Side-chain replacements in a nanobody against a Sphingomonas protein

The target is a pyrroline-5-carboxylate reductase catalytic N-terminal domain-containing protein from an unclassified Sphingomonas, possibly one domain of it: MKIAVIGTGRVGSAIAPNIAAAGHDVVYGVRDPADPKHAGGDGIARRSTADAAAWADIIVLAIGWDAVDGALATMGPITGKILIDPINPYDFRNNLAPLIAPDQSAAVLLQAKTDAVVVKALNQVGSGVMADAPVRRIKPLQFVAADDATAKAAVMQLLTDIGFDVRDAGGLDYARELEGMARLWIAQAFGLGLAPTMGWALTGPDA

The starting binder is a nanobody of 113 residues: QVQLQESGGGLVQPGGSLRLSCAASGTDYTIENMGWYRQAPGKERELVASIAEEDIILYAESVEGRFTISRDNVKNTLYLQMNSLKPEDTAMYYCRDLDTDSWGQGTQVTVSS

Here is the predicted structure of the unmutated complex.
Amino acid sequence: MKIAVIGTGRVGSAIAPNIAAAGHDVVYGVRDPADPKHAGGDGIARRSTADAAAWADIIVLAIGWDAVDGALATMGPITGKILIDPINPYDFRNNLAPLIAPDQSAAVLLQAKTDAVVVKALNQVGSGVMADAPVRRIKPLQFVAADDATAKAAVMQLLTDIGFDVRDAGGLDYARELEGMARLWIAQAFGLGLAPTMGWALTGPDA
Amino acid sequence: QVQLQESGGGLVQPGGSLRLSCAASGTDYTIENMGWYRQAPGKERELVASIAEEDIILYAESVEGRFTISRDNVKNTLYLQMNSLKPEDTAMYYCRDLDTDSWGQGTQVTVSS
């Protein structure tokens, strides 16, 4: 599949190498590909956000909540493309204060802004867990929420390929719970004495 | 393994200020996911403040508004500015690298009138 990772921050740089190693075609989408800050040694092409989005089948929006409107405008037409939303709508500098109303989610708000097919995923653990997922003895859990069954299946396959134990979380309205799961992970990993190497696992009677 | 060394503790009167430092050495990476913890006699170790990737900053409710965590990536050093100190802040304060689960030896802060 052709994957565009919009943004080269912690999330983008954690997942793009793993996507390439799994045999998918991946590029970064950046504001200015010629900016020296994008000089990377990872062998993954940097393209403008517009070029990356036009090329891709799946777009990962690996940016902050405050950058969403600008990125959507820059990408241009993305009708019917899959848009993965890894965004956690919290004020990271203010004790994770919510940036949106308690009955909303970033994914549902994003879906209202675009005719791309929004899929909620890649928001539930820190970038370190995402980066080393392919080599973990126990695969970290990753839920996927979406309303479109075909888009959900494609994203679930992509996340399986990059080392997650992938589970269907239901419709896109469950993204609110997945964003809450992220808030809990951050509090545990960075506050309550667990480690940022912690991932989630789903256990059962026959685990 | 990263080596962590706290400094800046001491005896201070209520309402006073201290600045704790935690110098990281023995590593070629810049510290990132770090925390200050404290333990008073007979109590469990508790989070005071953490600073992490994406500039995520968390404070315990008991110190919010009085303490400020920061880091200097050039010096590879973590800081805790403690203002408006109370007797309840008396504890051994520990620096922790959250990625490696490495701890410093601690520095004592004593707030007494």

The site combines a target loop running from Phe92 to Leu96, a helix bearing Ile186 and Phe190, the following loop through Pro196, and Arg10 and Ser127 on other helices. The nanobody's CDR2 lies along the first loop and gathers around target Phe190, with help from CDR1 and CDR3, while acidic binder residues meet target Arg10 and Arg93.

All structures here are computed, and every effect on binding is a prediction from scoring them, with nothing measured. Numbering is sequential along each chain and follows no antibody scheme. Each mutant is made from, and compared with, the incumbent, the best design so far. Replacements are always in the binder.

Mutant 1 changes glutamate 32 to tryptophan and asparagine 33 to isoleucine, both in CDR1. Glu32 forms a salt bridge with target Arg10, and Asn33 rests against target Phe190 and Pro196. The pair ranks far worse, and the nanobody can no longer be placed with confidence. Lost charge pairing or added bulk could be responsible, but the two replacements cannot be judged separately.

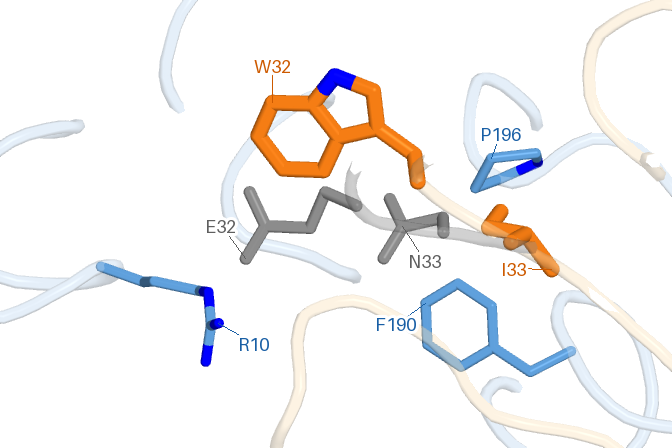
Glutamate 32 to tryptophan and asparagine 33 to isoleucine near target Arg10, Phe190 and Pro196, with old side chains gray, new ones orange and target residues blue. Here and below, any dashes link polar atoms that lie close in one sampled model; the text goes by what most predictions agree on, which may be fewer bonds.

Mutant 2 takes alanine 52 to proline and aspartate 55 to glycine in CDR2. Ala52 touches target Phe190, while Asp55 lies against target Arg93 and pairs with its charge. By the score the result is far inferior, with no reliable binding geometry. Proline restricts the backbone and glycine loosens it, so either might disturb the loop, and glycine also gives up the carboxylate.

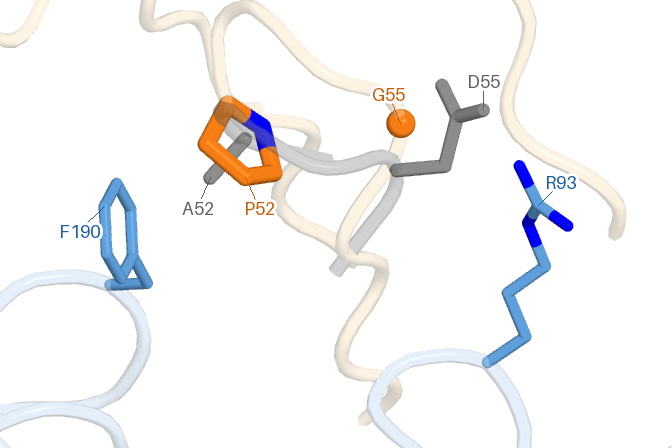
Alanine 52 to proline and aspartate 55 to glycine, with target Arg93 and Phe190.

Mutant 3 changes leucine 58 to tyrosine. This CDR2 leucine sits between the target's loop and helix, touching Asn95, Leu96 and Phe190. The replacement is predicted to impair binding severely, and the modelled complex becomes uncertain. A longer, rigid ring with a polar tip probably fits poorly in the space that leucine fills.

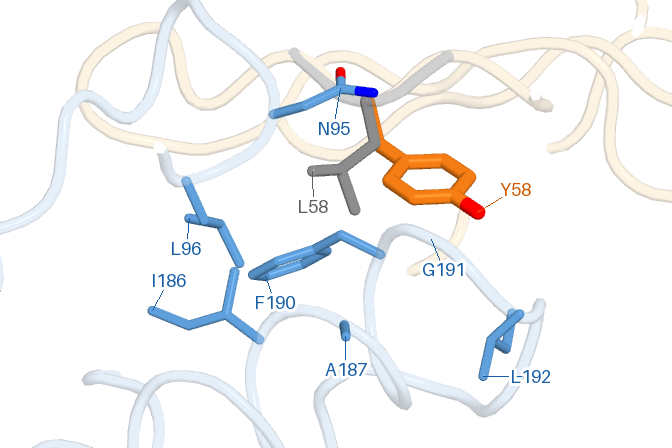
Leucine 58 to tyrosine among target Asn95, Leu96, Ile186 and Phe190.

Mutant 4 changes alanine 52 to tyrosine, where the alanine's methyl group meets target Phe190. It ranks far worse. No trustworthy arrangement emerges from which to read contacts, but I suspect that CDR2 approaches the helix too closely here to admit a ring.

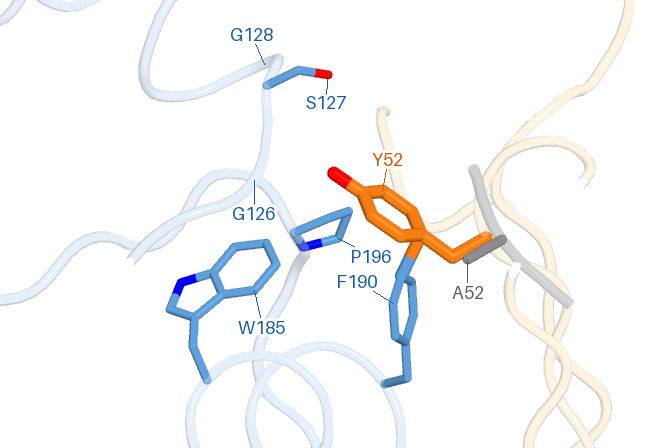
Alanine 52 to tyrosine, with target Ser127, Trp185, Phe190 and Pro196.

Mutant 5 combines asparagine 33 to glutamine with leucine 58 to tryptophan. Both original residues touch target Phe190; Asn33 also reaches target Pro196, and Leu58 target Asn95 and Leu96. Predicted binding is greatly impaired, and the docking is unresolved. Crowding at position 58 would agree with the tyrosine result there, although the glutamine may contribute.

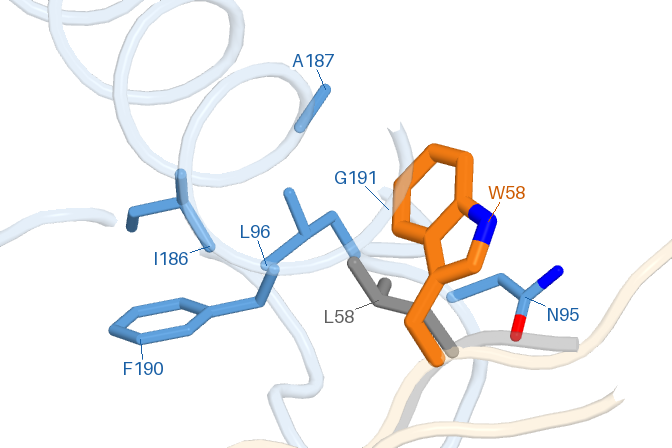
Leucine 58 to tryptophan, with target Asn95, Leu96, Ile186 and Phe190.

Mutant 6 changes aspartate 99 to phenylalanine in CDR3, where the aspartate only grazes target Pro196 and Thr197. It is inferior by the score. The ring merely brushes Pro196, while binder Asn33 loses contact with target Phe190 and Pro196, and binder Glu54 with target Phe92. The large hydrophobic group seems to unsettle the interface without finding a surface to cover.

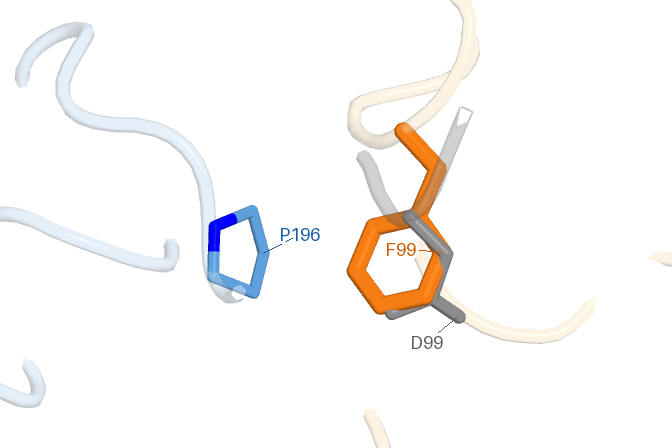
Aspartate 99 to phenylalanine beside target Pro196.

Mutant 7 changes arginine 96 to tyrosine. This CDR3 arginine donates a hydrogen bond to the backbone of target Gly193. The mutant ranks worse. Tyrosine finds no lasting partner, and binder Asn33 comes away from target Pro196. Arginine's long, flexible side chain is probably better suited to reaching that loop's carbonyls.

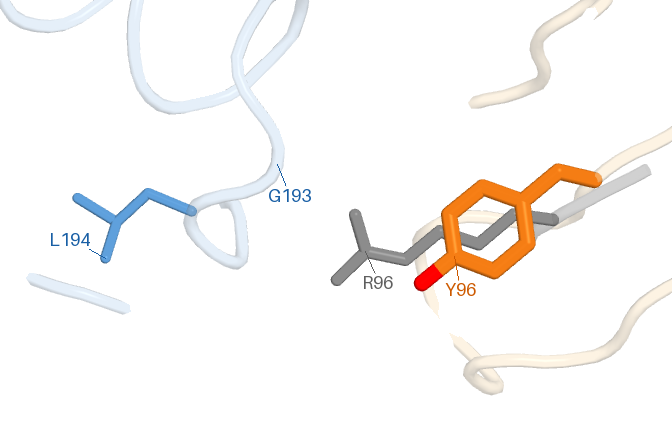
Arginine 96 to tyrosine, with target Gly193 and Leu194.

Mutant 8 takes leucine 98 to glutamate, at a CDR3 position that covers target Phe190 and Pro196. A large impairment of binding is predicted, so the starting design remains the incumbent. The complex cannot be modelled with confidence, plausibly because a carboxylate would have to shed water against a nonpolar patch that offers no compensating charge.

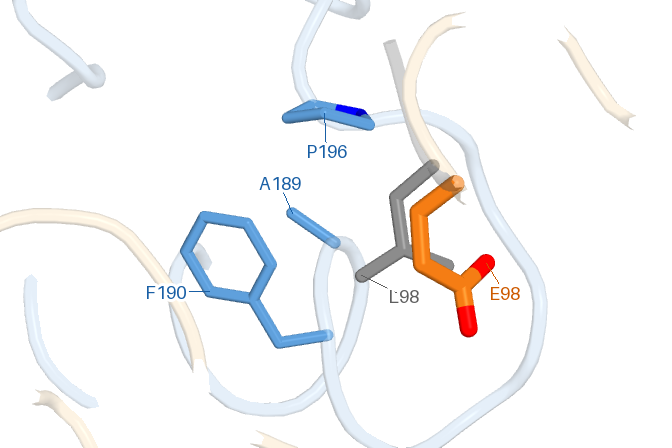
Leucine 98 to glutamate, with target Ala189, Phe190 and Pro196.

Mutant 9 changes tyrosine 59 to tryptophan in CDR2. Tyr59 uses its backbone to hydrogen-bond with target Asn95. This mutant ranks far better and becomes the incumbent. Trp59 keeps that bond and also lies against target Asn94 and Asn95. Elsewhere, binder Tyr37 gains a hydrogen bond to the backbone of target Gly191 and binder Ile57 meets target Arg93, though binder Glu64 loses its bond to Asn95. The broader indole probably adds useful packing along the loop and helps seat the whole nanobody.

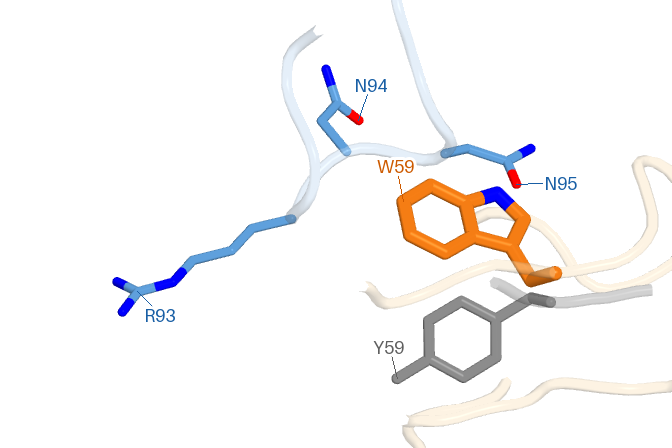
Tyrosine 59 to tryptophan alongside target Arg93, Asn94 and Asn95.

Mutant 10 changes isoleucine 56 to tryptophan. Ile56, in CDR2, nestles among target Phe92, Ile186 and Phe190. The score puts this mutant far below the incumbent. Tryptophan touches the same residues, but other contacts shift. Binder Glu53 gains a salt bridge to target Arg10 and binder Arg96 a bond to target Gly193, while binder Tyr37 loses its bond to target Gly191, and binder Glu53 and Glu54 leave target Phe190 and Phe92, respectively. The indole may be wedging the surfaces out of register.

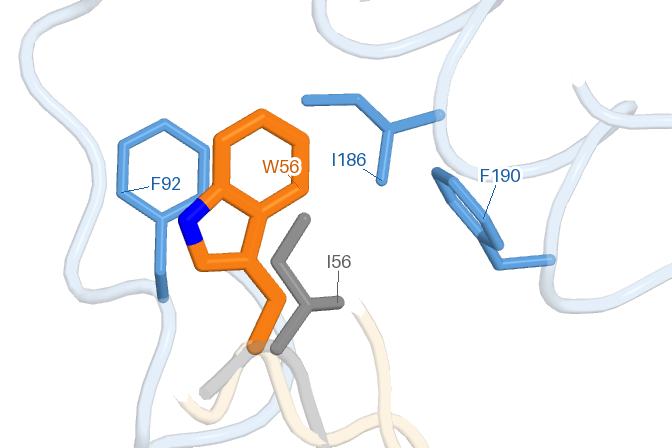
Isoleucine 56 to tryptophan among target Phe92, Ile186 and Phe190.

Mutant 11 changes threonine 30 to lysine, at a CDR1 position without persistent target contact. The ranking is essentially unchanged, and the replacement is not kept. Lysine finds no partner either, presumably because it faces solvent.

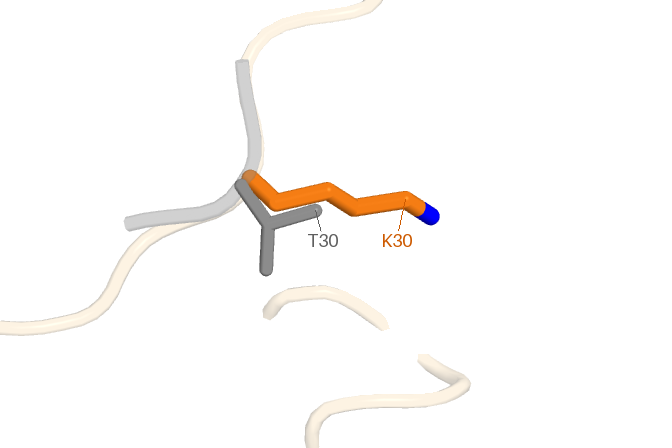
Threonine 30 to lysine, with no target residue near enough to be drawn.

Mutant 12 changes isoleucine 56 to valine, again within the cluster of target Phe92, Ile186 and Phe190. It scores about level with the incumbent, which stays. Valine reaches the same residues, although binder Leu98 loses touch with target Pro196. The cluster apparently tolerates a slightly smaller aliphatic group.

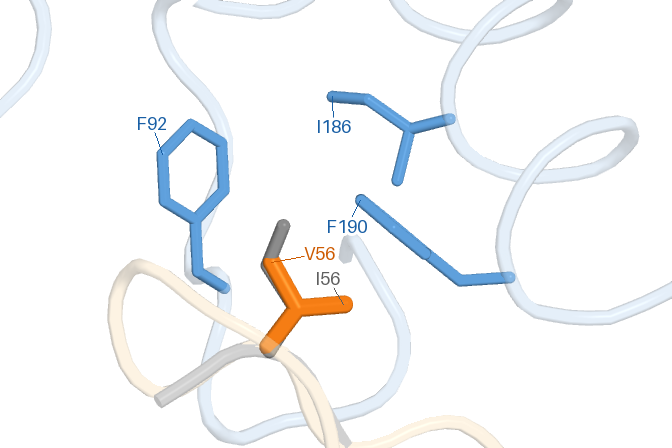
Isoleucine 56 to valine, with target Phe92, Ile186 and Phe190.

Mutant 13 takes isoleucine 57 to methionine. Ile57 makes main-chain hydrogen bonds with the backbone of target Phe92 and Asn95 and leans on target Arg93. Predicted binding is about the same, and isoleucine is retained. Methionine preserves all these contacts, which suggests that this position works largely through its backbone.

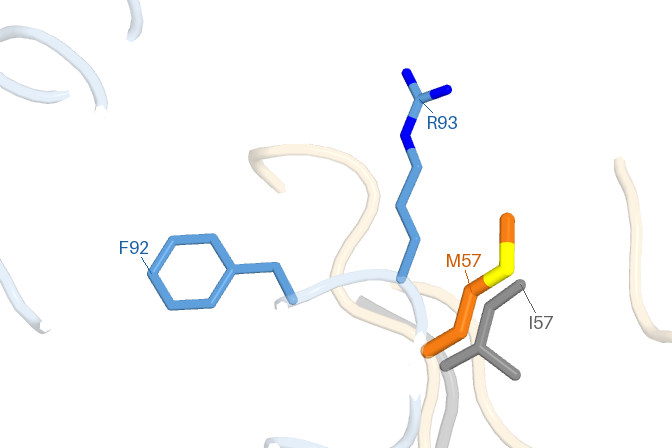
Isoleucine 57 to methionine beside target Phe92 and Arg93.

Mutant 14 pairs leucine 58 to glutamine with aspartate 99 to glutamate. Leu58 contacts target Asn95, Leu96 and Phe190, whereas Asp99 just skims target Pro196. Together they are predicted to impair binding. Gln58 keeps Leu96 and hydrogen-bonds to the backbone of target Ile186, but gives up Asn95 and Phe190; Glu99 remains at the fringe. The new bond may not repay the lost packing, though neither replacement is tested alone.

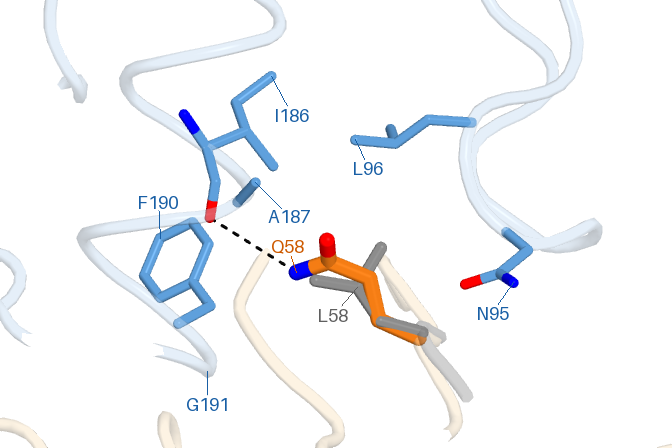
Leucine 58 to glutamine, with target Asn95, Leu96, Ile186 and Phe190.

Mutant 15 changes glutamate 32 to aspartate, shortening the acid that pairs with target Arg10. It ranks about the same and is not carried forward. The salt bridge survives. Binder Glu53 and Glu54 gain bonds to the backbone of target Ser127 and Arg10, respectively, and binder Trp59 reaches target Arg93, while binder Tyr37 loses its bond to target Gly191. Either acid appears adequate here.

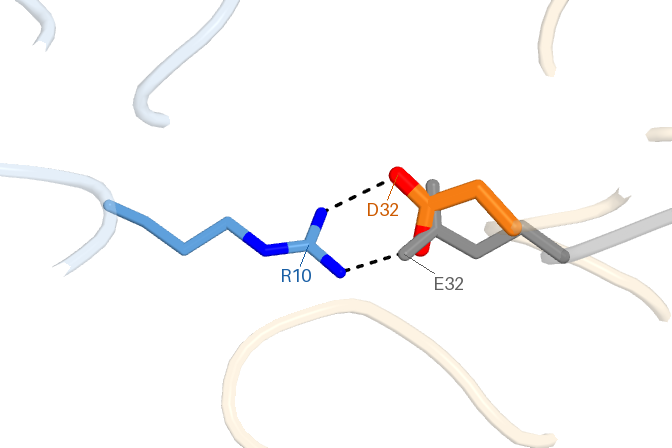
Glutamate 32 to aspartate beside target Arg10.

Mutant 16 changes isoleucine 56 to leucine, moving the branch in the side chain that meets target Phe92, Ile186 and Phe190. The score hardly distinguishes it from the incumbent, so Ile56 stays. Leucine adds target Leu96 to those contacts, while binder Ile57 stops leaning on target Arg93. Modest aliphatic size seems to matter more here than exact shape.

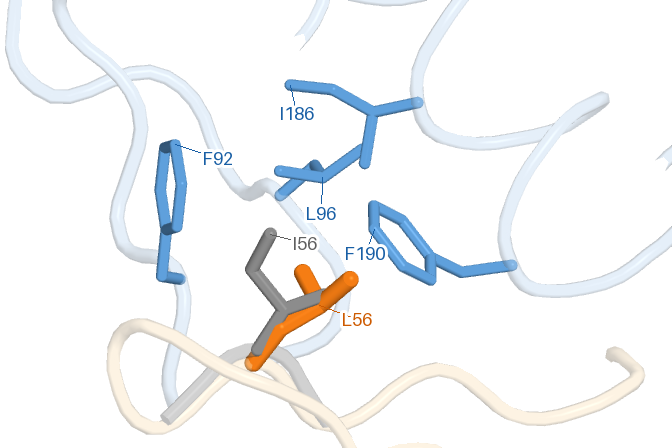
Isoleucine 56 to leucine among target Phe92, Leu96, Ile186 and Phe190.

Mutant 17 changes leucine 98 to isoleucine, where the leucine lies over target Phe190 and Pro196. It is superior by the score and becomes the incumbent. Isoleucine touches the same residues, so the contacts do not explain the gain. Branching nearer the backbone might steady CDR3 while keeping the surface nonpolar.

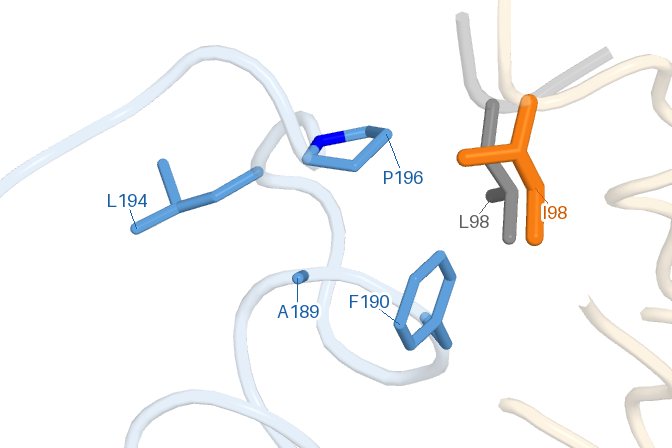
Leucine 98 to isoleucine, with target Ala189, Phe190, Leu194 and Pro196.

Mutant 18 combines tyrosine 29 to arginine with glutamate 54 to aspartate. Tyr29, in CDR1, has no stable contact with the target; Glu54 touches target Phe92 and Arg10 and forms a salt bridge with the latter. The pair is predicted to improve binding, and both are kept. Arg29 finds no regular partner, and Asp54 retains the glutamate's contacts. Binder Leu58 now reaches target Ala187, and framework Trp103 meets target Leu192. A subtle reseating is plausible, but neither replacement can take the credit alone.

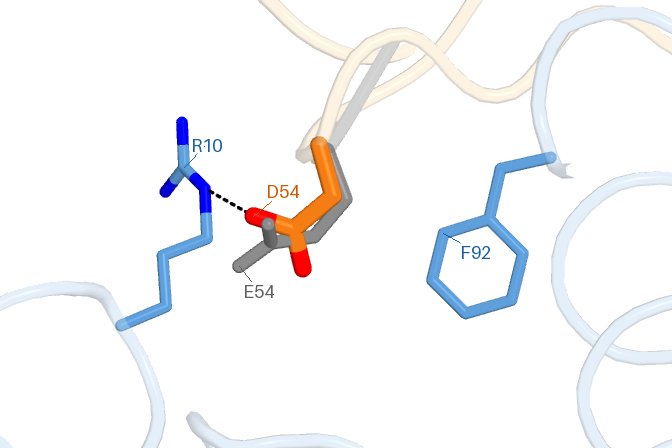
Glutamate 54 to aspartate, with target Arg10 and Phe92.

The best design overall carries Arg29, Asp54, Trp59 and Ile98, ranks far better than the start and has a confidently predicted interface. Its sequence is: QVQLQESGGGLVQPGGSLRLSCAASGTDRTIENMGWYRQAPGKERELVASIAEDDIILWAESVEGRFTISRDNVKNTLYLQMNSLKPEDTAMYYCRDIDTDSWGQGTQVTVSS

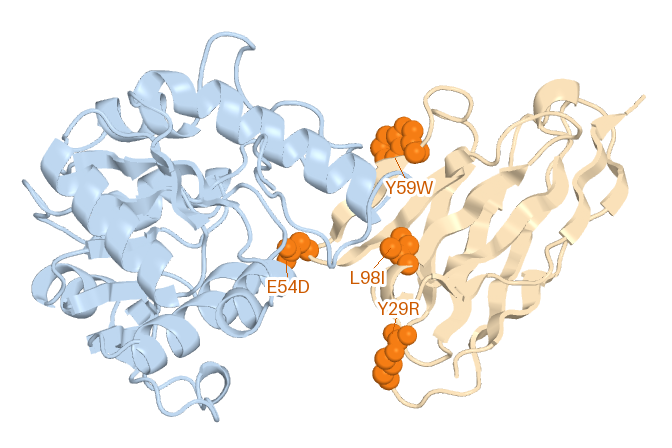
The final complex, with the target pale blue, the binder pale orange and the side chains that differ from the start as orange spheres.

For this target, the predictions favor a close, largely nonpolar fit around its Phe190. On the binder that means a small residue at 52, a modest aliphatic one at 56, leucine at 58, and isoleucine in preference to leucine at 98. Along the target loop from Phe92 to Asn95, they favor backbone pairing through binder position 57 and tryptophan at 59, the replacement with the largest predicted gain.

Around that core, the favored design keeps acids at 32 and 54 for target Arg10 and at 55 for target Arg93. Binder Tyr37, Ser50 and Arg96 hydrogen-bond to the target backbone at Phe190 and Gly191. The predictions argue against the large aromatic residues tried at binder positions 52, 56, 58, 96 and 99, against a negative charge at 98 and, less certainly, against a polar residue at 58.